# Substitutions in a minibinder against a bacterial cupin protein

The target is a bacterial (S)-ureidoglycine aminohydrolase cupin domain-containing protein.

Target sequence: MSLLKTIDPHPSFAPQESGPLPERLISGAPAYKTWVQDAARGETVKTGVWEATPGETRSVKGELFEFCHILSGVIEITPDGGRPVIYKAGDSFVMKPGFVGVWKTIETVRKIYLTVS

Starting minibinder, 83 residues: MRLERLLAEEGARILRAWRVAVEKRGRRYVLYVYLADFGGRYGLVYREEAGPRREPFYYPLEPGDDPEAVLAEFVALFLENVQ

Predicted structure:
């Protein structure tokens, strides 16, 4: 197992497909694709590429820390009690444990993610 | 929080559960997958077994889908996504 792993922004293997839990859906019919590309520290650290089609959902991180780097598309994140923020290609952000807000995919988004749980 | 409790809090009723054991490159994976009913919206729900809490995968079923056939496809895609 190599100690250096490249993250492929356009992986050729098939993703795991999913969607939002129905009670978290606010609008639209977003569909998700996840390409998990690496894991460390007993699976508590995971990284890969994720894609979502347009739609609006409640986002609840619980105990999860998530770093995101946007490769393409446009999203708007509105923290509960906060102001909306637009992210697009080249932008990065974190959602820390305890984060609650709204994730709105405006244009199909693709991101590199790293989660720690 | 256990996946069963999360599903109940999200308004779901668990209809079926599967324990699926698979292997890739000598590493064994055990998946617990639930068929869940969210007030008439059905899907498979999976989260990695016991350990760090992660957002569950929800794979919606379409009318007429066979849940076991969809489960088999889900497992195949899971194996594509592990190293």
């Amino acid at each position: 197992m190599s100690l250096l792993k490249t993250i492929d922004p356009h992986p050729s293997f098939a993703p795991q497909e999913s969607g939002p839990l129905p009670e978290r859906l606010i609008s639209g019919a977003p569909a998700y694709k996840t390409w998990v590309q690496d894991a460390a520290r007993g699976e508590t650290v995971k990284t890969g590429v994720w894609e979502a089609t347009p739609g609006e959902t409640r986002s609840v991180k619980g105990e999860l820390f998530e770093f995101c780097h946007i490769l393409s598309g446009v999203i708007e994140i509105t923290p509960d009690g906060g102001r909306p923020v637009i992210y697009k290609a080249g932008d990065s952000f974190v959602m820390k444990p305890g984060f609650v807000g709204v994730w709105k995919t405006i244009e199909t988004v693709r991101k590199i993610y790293l989660t720690v749980s | 929080m256990r996946l069963e409790r999360l599903l109940a809090e999200e308004g779901a009723r668990i209809l079926r559960a599967w324990r699926v054991a698979v292997e890739k490159r000598g590493r064994r994976y055990v998946l617990y997958v639930y068929l869940a009913d969210f007030g008439g919206r059905y899907g498979l729900v999976y989260r990695e077994e016991a350990g760090p809490r992660r957002e569950p995968f929800y794979y919606p079923l379409e009318p007429g889908d066979d849940p076991e056939a969809v489960l088999a496809e889900f497992v195949a895609l899971f194996l594509e996504n592990v190293q």

The site follows the target from Ala14 through a strand (Gln16 to Ser18) and a loop (Gly19 to Leu21) into a short helix (Pro22 to Arg24). It also includes target Thr34 and Val36 and a charged region around Glu43 and Lys46.

All structures and effects here are predictions from a structural model, plausible but untested by experiment. Each variant is compared with the parent, the best design up to that point.

## The second helix

Leu77 to Val, in the binder's second helix, improves the modelled interface. Leucine only grazes target Ala14, Pro15 and Gln16, whereas valine rests against Ala14 and Gln16. The shorter side chain may let the helix sit more snugly. This variant becomes the parent.

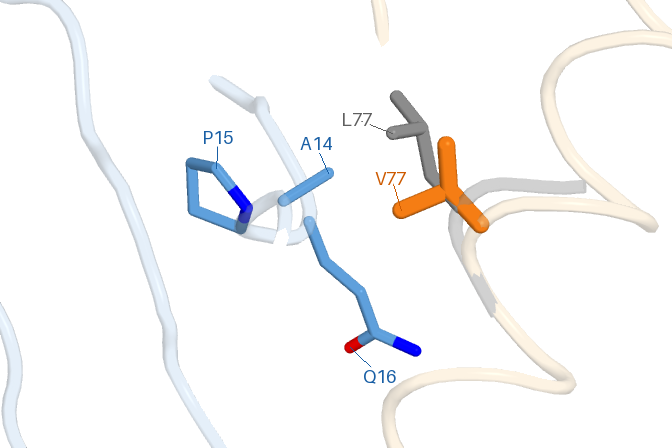
Leu77 to Val beside target Ala14, Pro15 and Gln16, with the old side chain gray, the new one orange and target residues blue. Each close-up shows one of several predicted models, with close polar atoms joined by dashes; the text follows the consensus of the predictions, so the two can differ.

Asn81 to Tyr, one turn along, ranks far lower. Asparagine lies against target Phe13 and Gln16 and hydrogen bonds to the backbone of Ala14 and Val36. With tyrosine, the binder has no reliable placement, probably because a bulky ring cannot reproduce the small amide's bridge between two target segments.

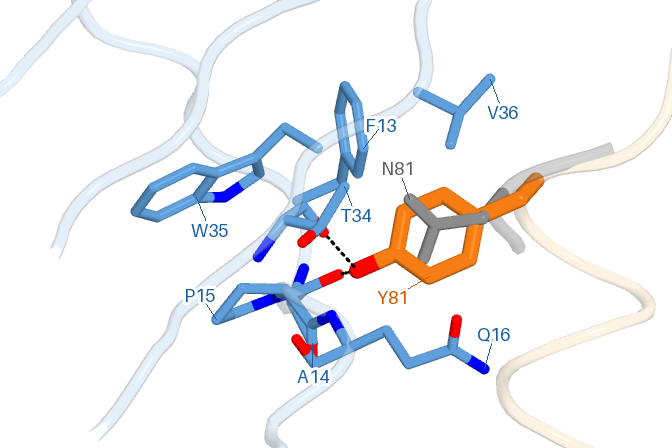
Asn81 to Tyr among target Phe13 to Gln16 and Thr34 to Val36.

## The fourth strand and the loop before it

Glu55 to Gly is predicted to weaken binding greatly. This loop glutamate forms a salt bridge with target Arg24, and the glycine variant gives no dependable complex. Glycine removes the charge and may also loosen the loop.

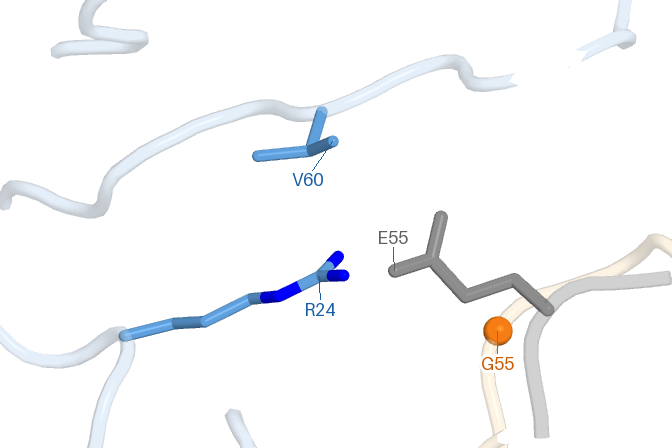
Glu55 to Gly near target Arg24 and Val60.

With Phe57 to Thr, in the fourth strand, the modelled interface deteriorates sharply. The ring covers target Gln16, Ser18 and Thr34, a surface that threonine is probably too small to span. The variant's position on the target is uncertain.

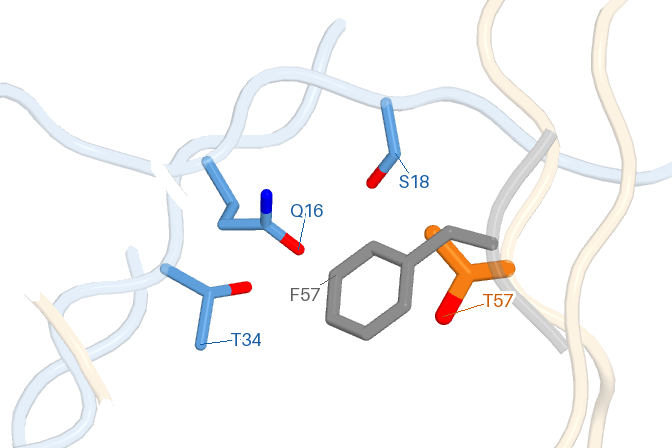
Phe57 to Thr against target Gln16, Ser18 and Thr34.

## Around the target's short helix

Predicted affinity decreases with Glu10 to Gln, in the binder's first helix. Glutamate touches target Leu21 and pairs with Arg24, while glutamine contacts target Glu23 instead. A hydrogen bond from binder Tyr46 to target Gln16 also disappears. Since the two side chains are similar in size, the missing charge is the likely cause.

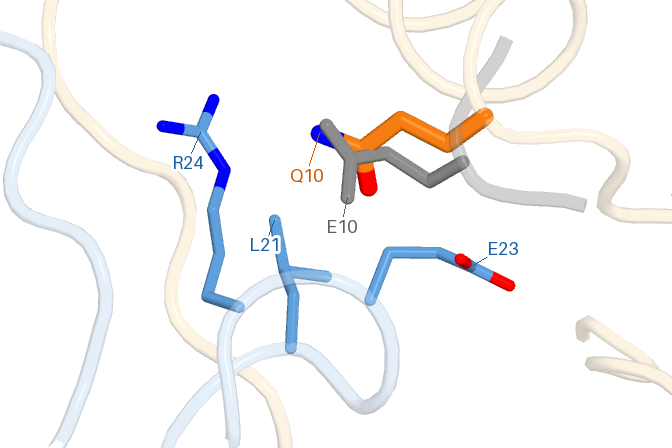
Glu10 to Gln near target Leu21, Glu23 and Arg24.

Phe38 to Tyr, in the second strand, greatly reduces predicted binding. Phenylalanine makes a nonpolar contact with target Pro22, and adding a hydroxyl leaves the complex poorly defined. The spot may lack either room or a hydrogen-bond partner for that group.

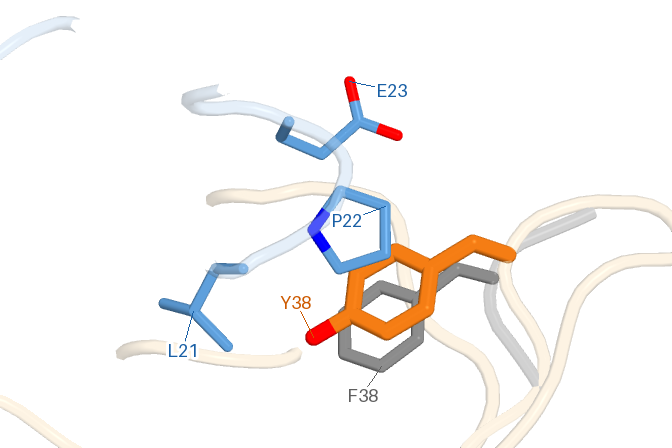
Phe38 to Tyr beside target Leu21, Pro22 and Glu23.

Tyr58 to Arg, in the fourth strand, ranks far below the parent. Tyrosine lies along target Gly19, Pro20, Leu21 and Pro22, with a backbone-to-backbone hydrogen bond to Gly19. The variant cannot be placed with confidence. Arginine could in principle keep that bond, so the loss of the ring against this proline-rich stretch probably matters more.

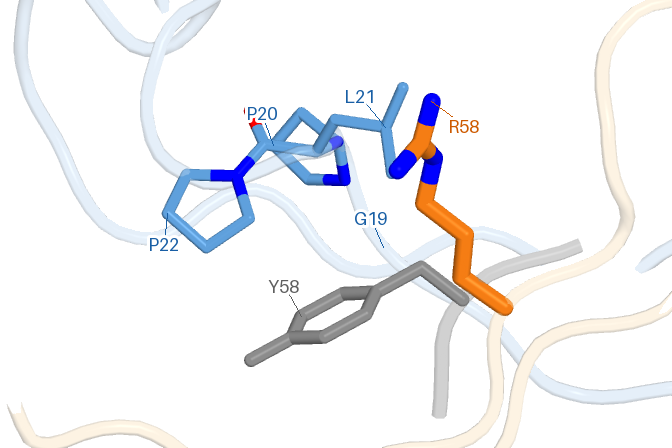
Tyr58 to Arg, overlaid on the parent's pose, with target Gly19 to Pro22.

Back in the loop, Glu55 to Lys causes a large decrease in predicted affinity. A positive charge replaces the partner of target Arg24, and no convincing binding mode emerges. Together with the glycine result, this suggests that the position needs its negative charge.

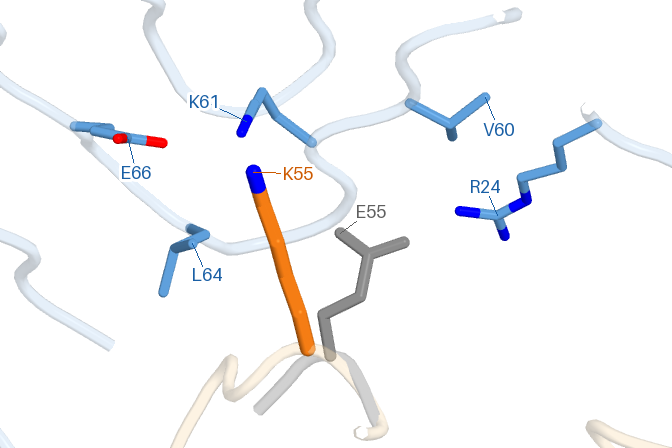
Glu55 to Lys, overlaid on the parent's pose, with target Arg24, Val60, Lys61, Leu64 and Glu66.

Phe38 to Asn is predicted to weaken binding severely. A small polar amide replaces the ring on target Pro22, and the binder's placement becomes unreliable. Both substitutions here add polarity, which points to a preference for a purely hydrophobic side chain.

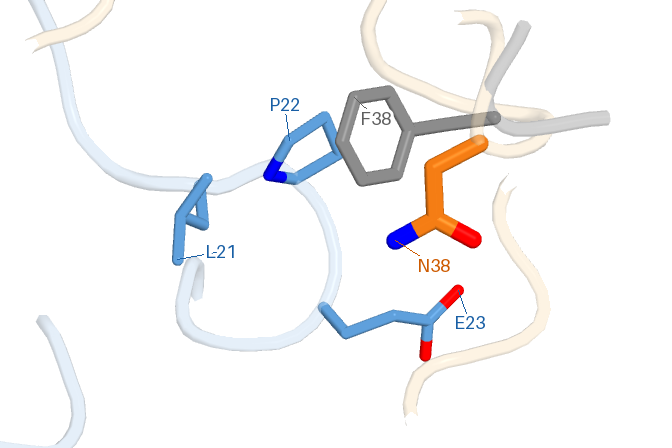
Phe38 to Asn, overlaid on the parent's pose, with target Leu21, Pro22 and Glu23.

Glu10 to Asp ranks much lower. Aspartate keeps the charge but yields no well-defined complex. Being one methylene shorter, it may fail to lie across target Leu21 and reach Arg24. Read alongside the glutamine variant, it suggests that both length and charge count.

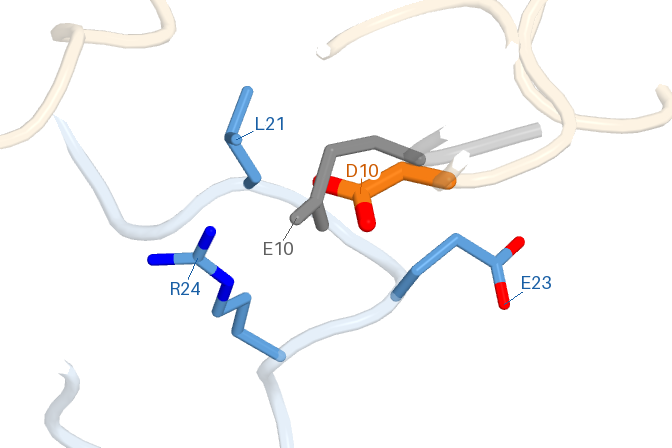
Glu10 to Asp near target Leu21, Glu23 and Arg24.

## The loop facing target Glu43

Predicted binding is improved by Gly51 to Arg. Glycine makes no lasting contact, whereas arginine hydrogen bonds to the backbone of target Gly42 and lies against Glu43. A long, positive side chain appears well suited to reaching this acidic target loop. Arg51 joins Val77 in the parent.

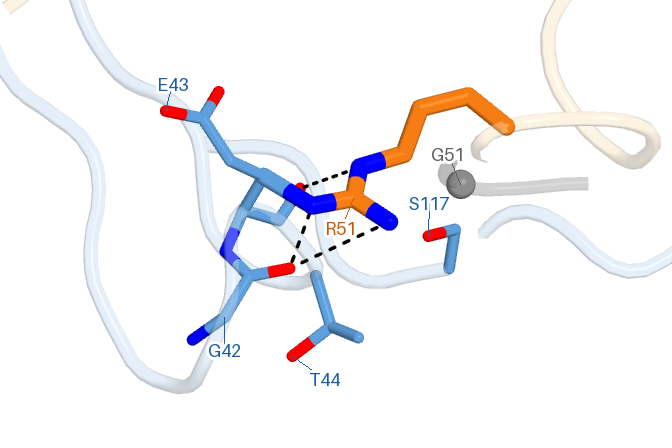
Gly51 to Arg near target Gly42, Glu43, Thr44 and Ser117.

## Along the target strand from Gln16 to Ser18

Phe57 to Gln makes the modelled interface deteriorate badly. Without the ring over target Gln16, Ser18 and Thr34, the model finds no trustworthy arrangement. Glutamine is longer than threonine yet also fares poorly, so this patch, although polar, seems to favor a broad, flat cover.

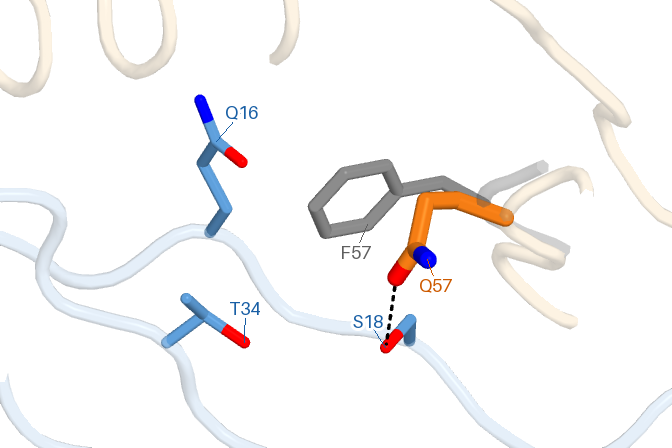
Phe57 to Gln against target Gln16, Ser18 and Thr34.

With Phe74 to Lys, in the second helix, predicted affinity increases greatly. Phenylalanine hardly reaches target Glu17, while lysine forms a salt bridge with it. The charge pair apparently outweighs the hydrogen bonds lost from binder Tyr46 to target Gln16 and from binder Glu80 to the backbone of target Ala14. Lys74 is carried forward.

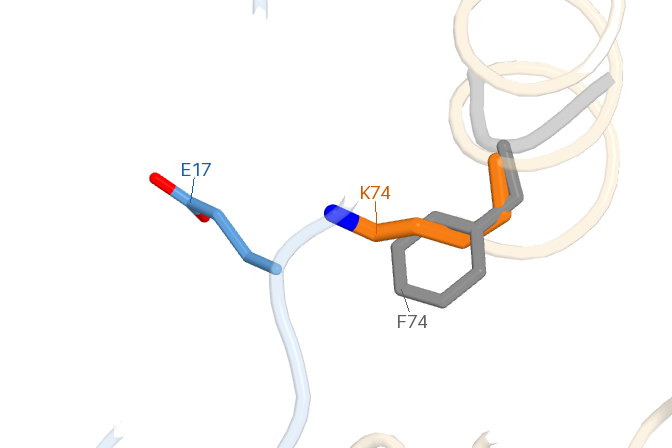
Phe74 to Lys beside target Glu17.

Asn81 to Ala sharply reduces predicted binding. Asparagine fits against target Phe13, Gln16 and Val36 and bonds to the backbone of Ala14 and Val36. Alanine only brushes target Gln16 and Val36, and binder Gln83 stops resting on that valine. A methyl group cannot replace the amide's hydrogen bonds, which likely explains the drop.

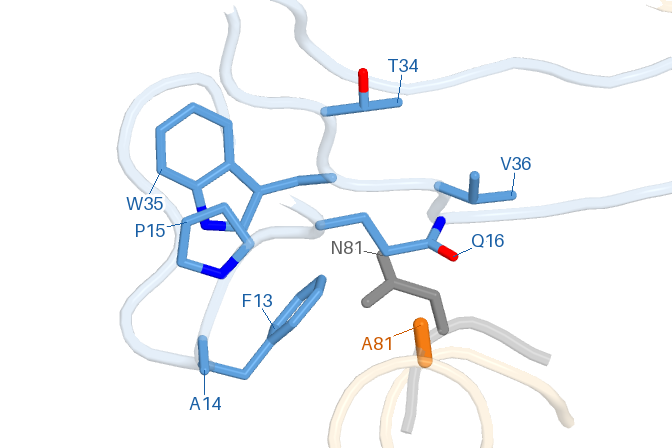
Asn81 to Ala among target Phe13 to Gln16 and Thr34 to Val36.

Tyr46 to Phe, in the third strand, ranks far lower. In this parent, tyrosine only skims target Gln16 and Glu17, and phenylalanine has no persistent contact, so direct contacts do not explain so large an effect. Elsewhere, binder Tyr59 gains contact with target Ser18, but binder Lys74 loses its salt bridge, and binder Val77 and Gln83 lose their packing on target Ala14 and Val36, respectively. The hydroxyl may help position the second helix.

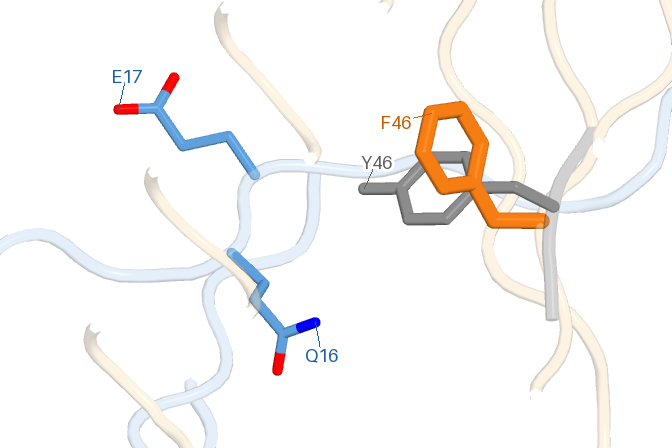
Tyr46 to Phe near target Gln16 and Glu17.

Asn81 to Ser is predicted to weaken binding considerably. Serine makes only glancing contact with target Gln16 and Val36 and, although polar, seems too short to bridge the two backbone segments. Also lost are the binder's Lys74 salt bridge, its Val77 contact with target Ala14, and its Gln83 hydrogen bond to the backbone of target Val36.

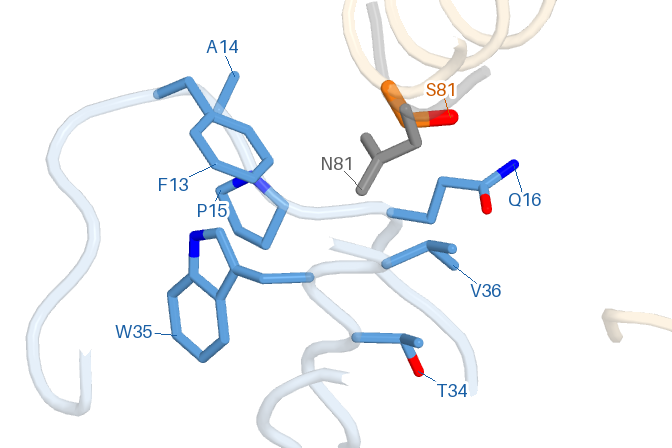
Asn81 to Ser among target Phe13 to Gln16 and Thr34 to Val36.

Predicted affinity decreases with Tyr46 to Thr. The faint contacts with target Gln16 and Glu17 vanish, binder Tyr59 again meets target Ser18, and binder Lys74 again loses its salt bridge to target Glu17. Both substitutions suggest that tyrosine supports that pair indirectly. Threonine spares the binder's Val77 and Gln83 contacts, perhaps explaining its smaller penalty.

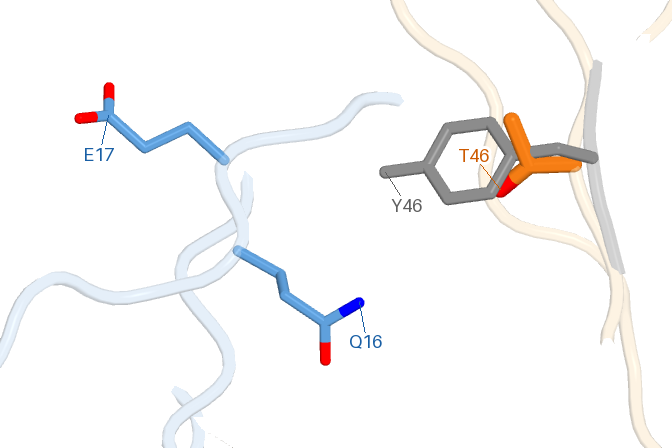
Tyr46 to Thr near target Gln16 and Glu17.

## The whole interface

The best design combines Leu77 to Val, Gly51 to Arg and Phe74 to Lys. It ranks far higher than the start, and its interface is predicted with confidence.

Final sequence: MRLERLLAEEGARILRAWRVAVEKRGRRYVLYVYLADFGGRYGLVYREEARPRREPFYYPLEPGDDPEAVLAEKVAVFLENVQ

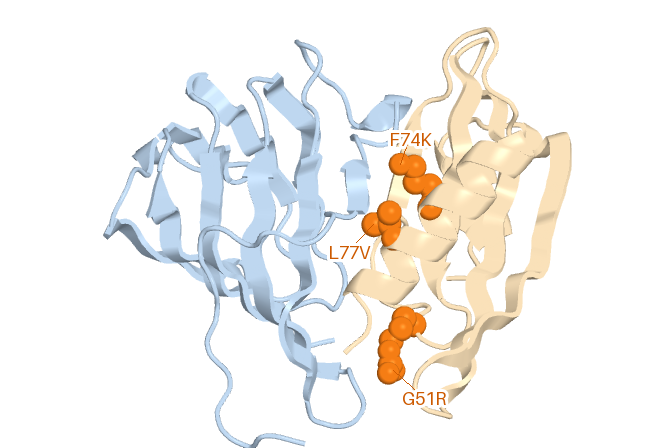
The final complex, with the target pale blue, the binder pale orange and side chains that differ from the start as orange spheres.

The predictions favor a binder with an aromatic center: Phe57 over target Gln16, Ser18 and Thr34, Tyr58 along target Gly19 to Pro22, and Phe38 on target Leu21 and Pro22. Around it they favor long, complementary charges, with Glu10 and Glu55 facing target Arg24, Lys74 facing target Glu17, and Arg51 facing target Glu43. The second helix does best with a compact Val77 against target Ala14 and Gln16, the Asn81 amide bridging the backbone of target Ala14 and Val36, and Tyr46 apparently supporting it from the third strand.

They argue against polar replacements for binder Phe38 or Phe57, arginine at 58, loss of the acid at 10 or 55, a shorter acid at 10, a larger or smaller residue at 81, and replacing Tyr46 just because it makes little direct contact.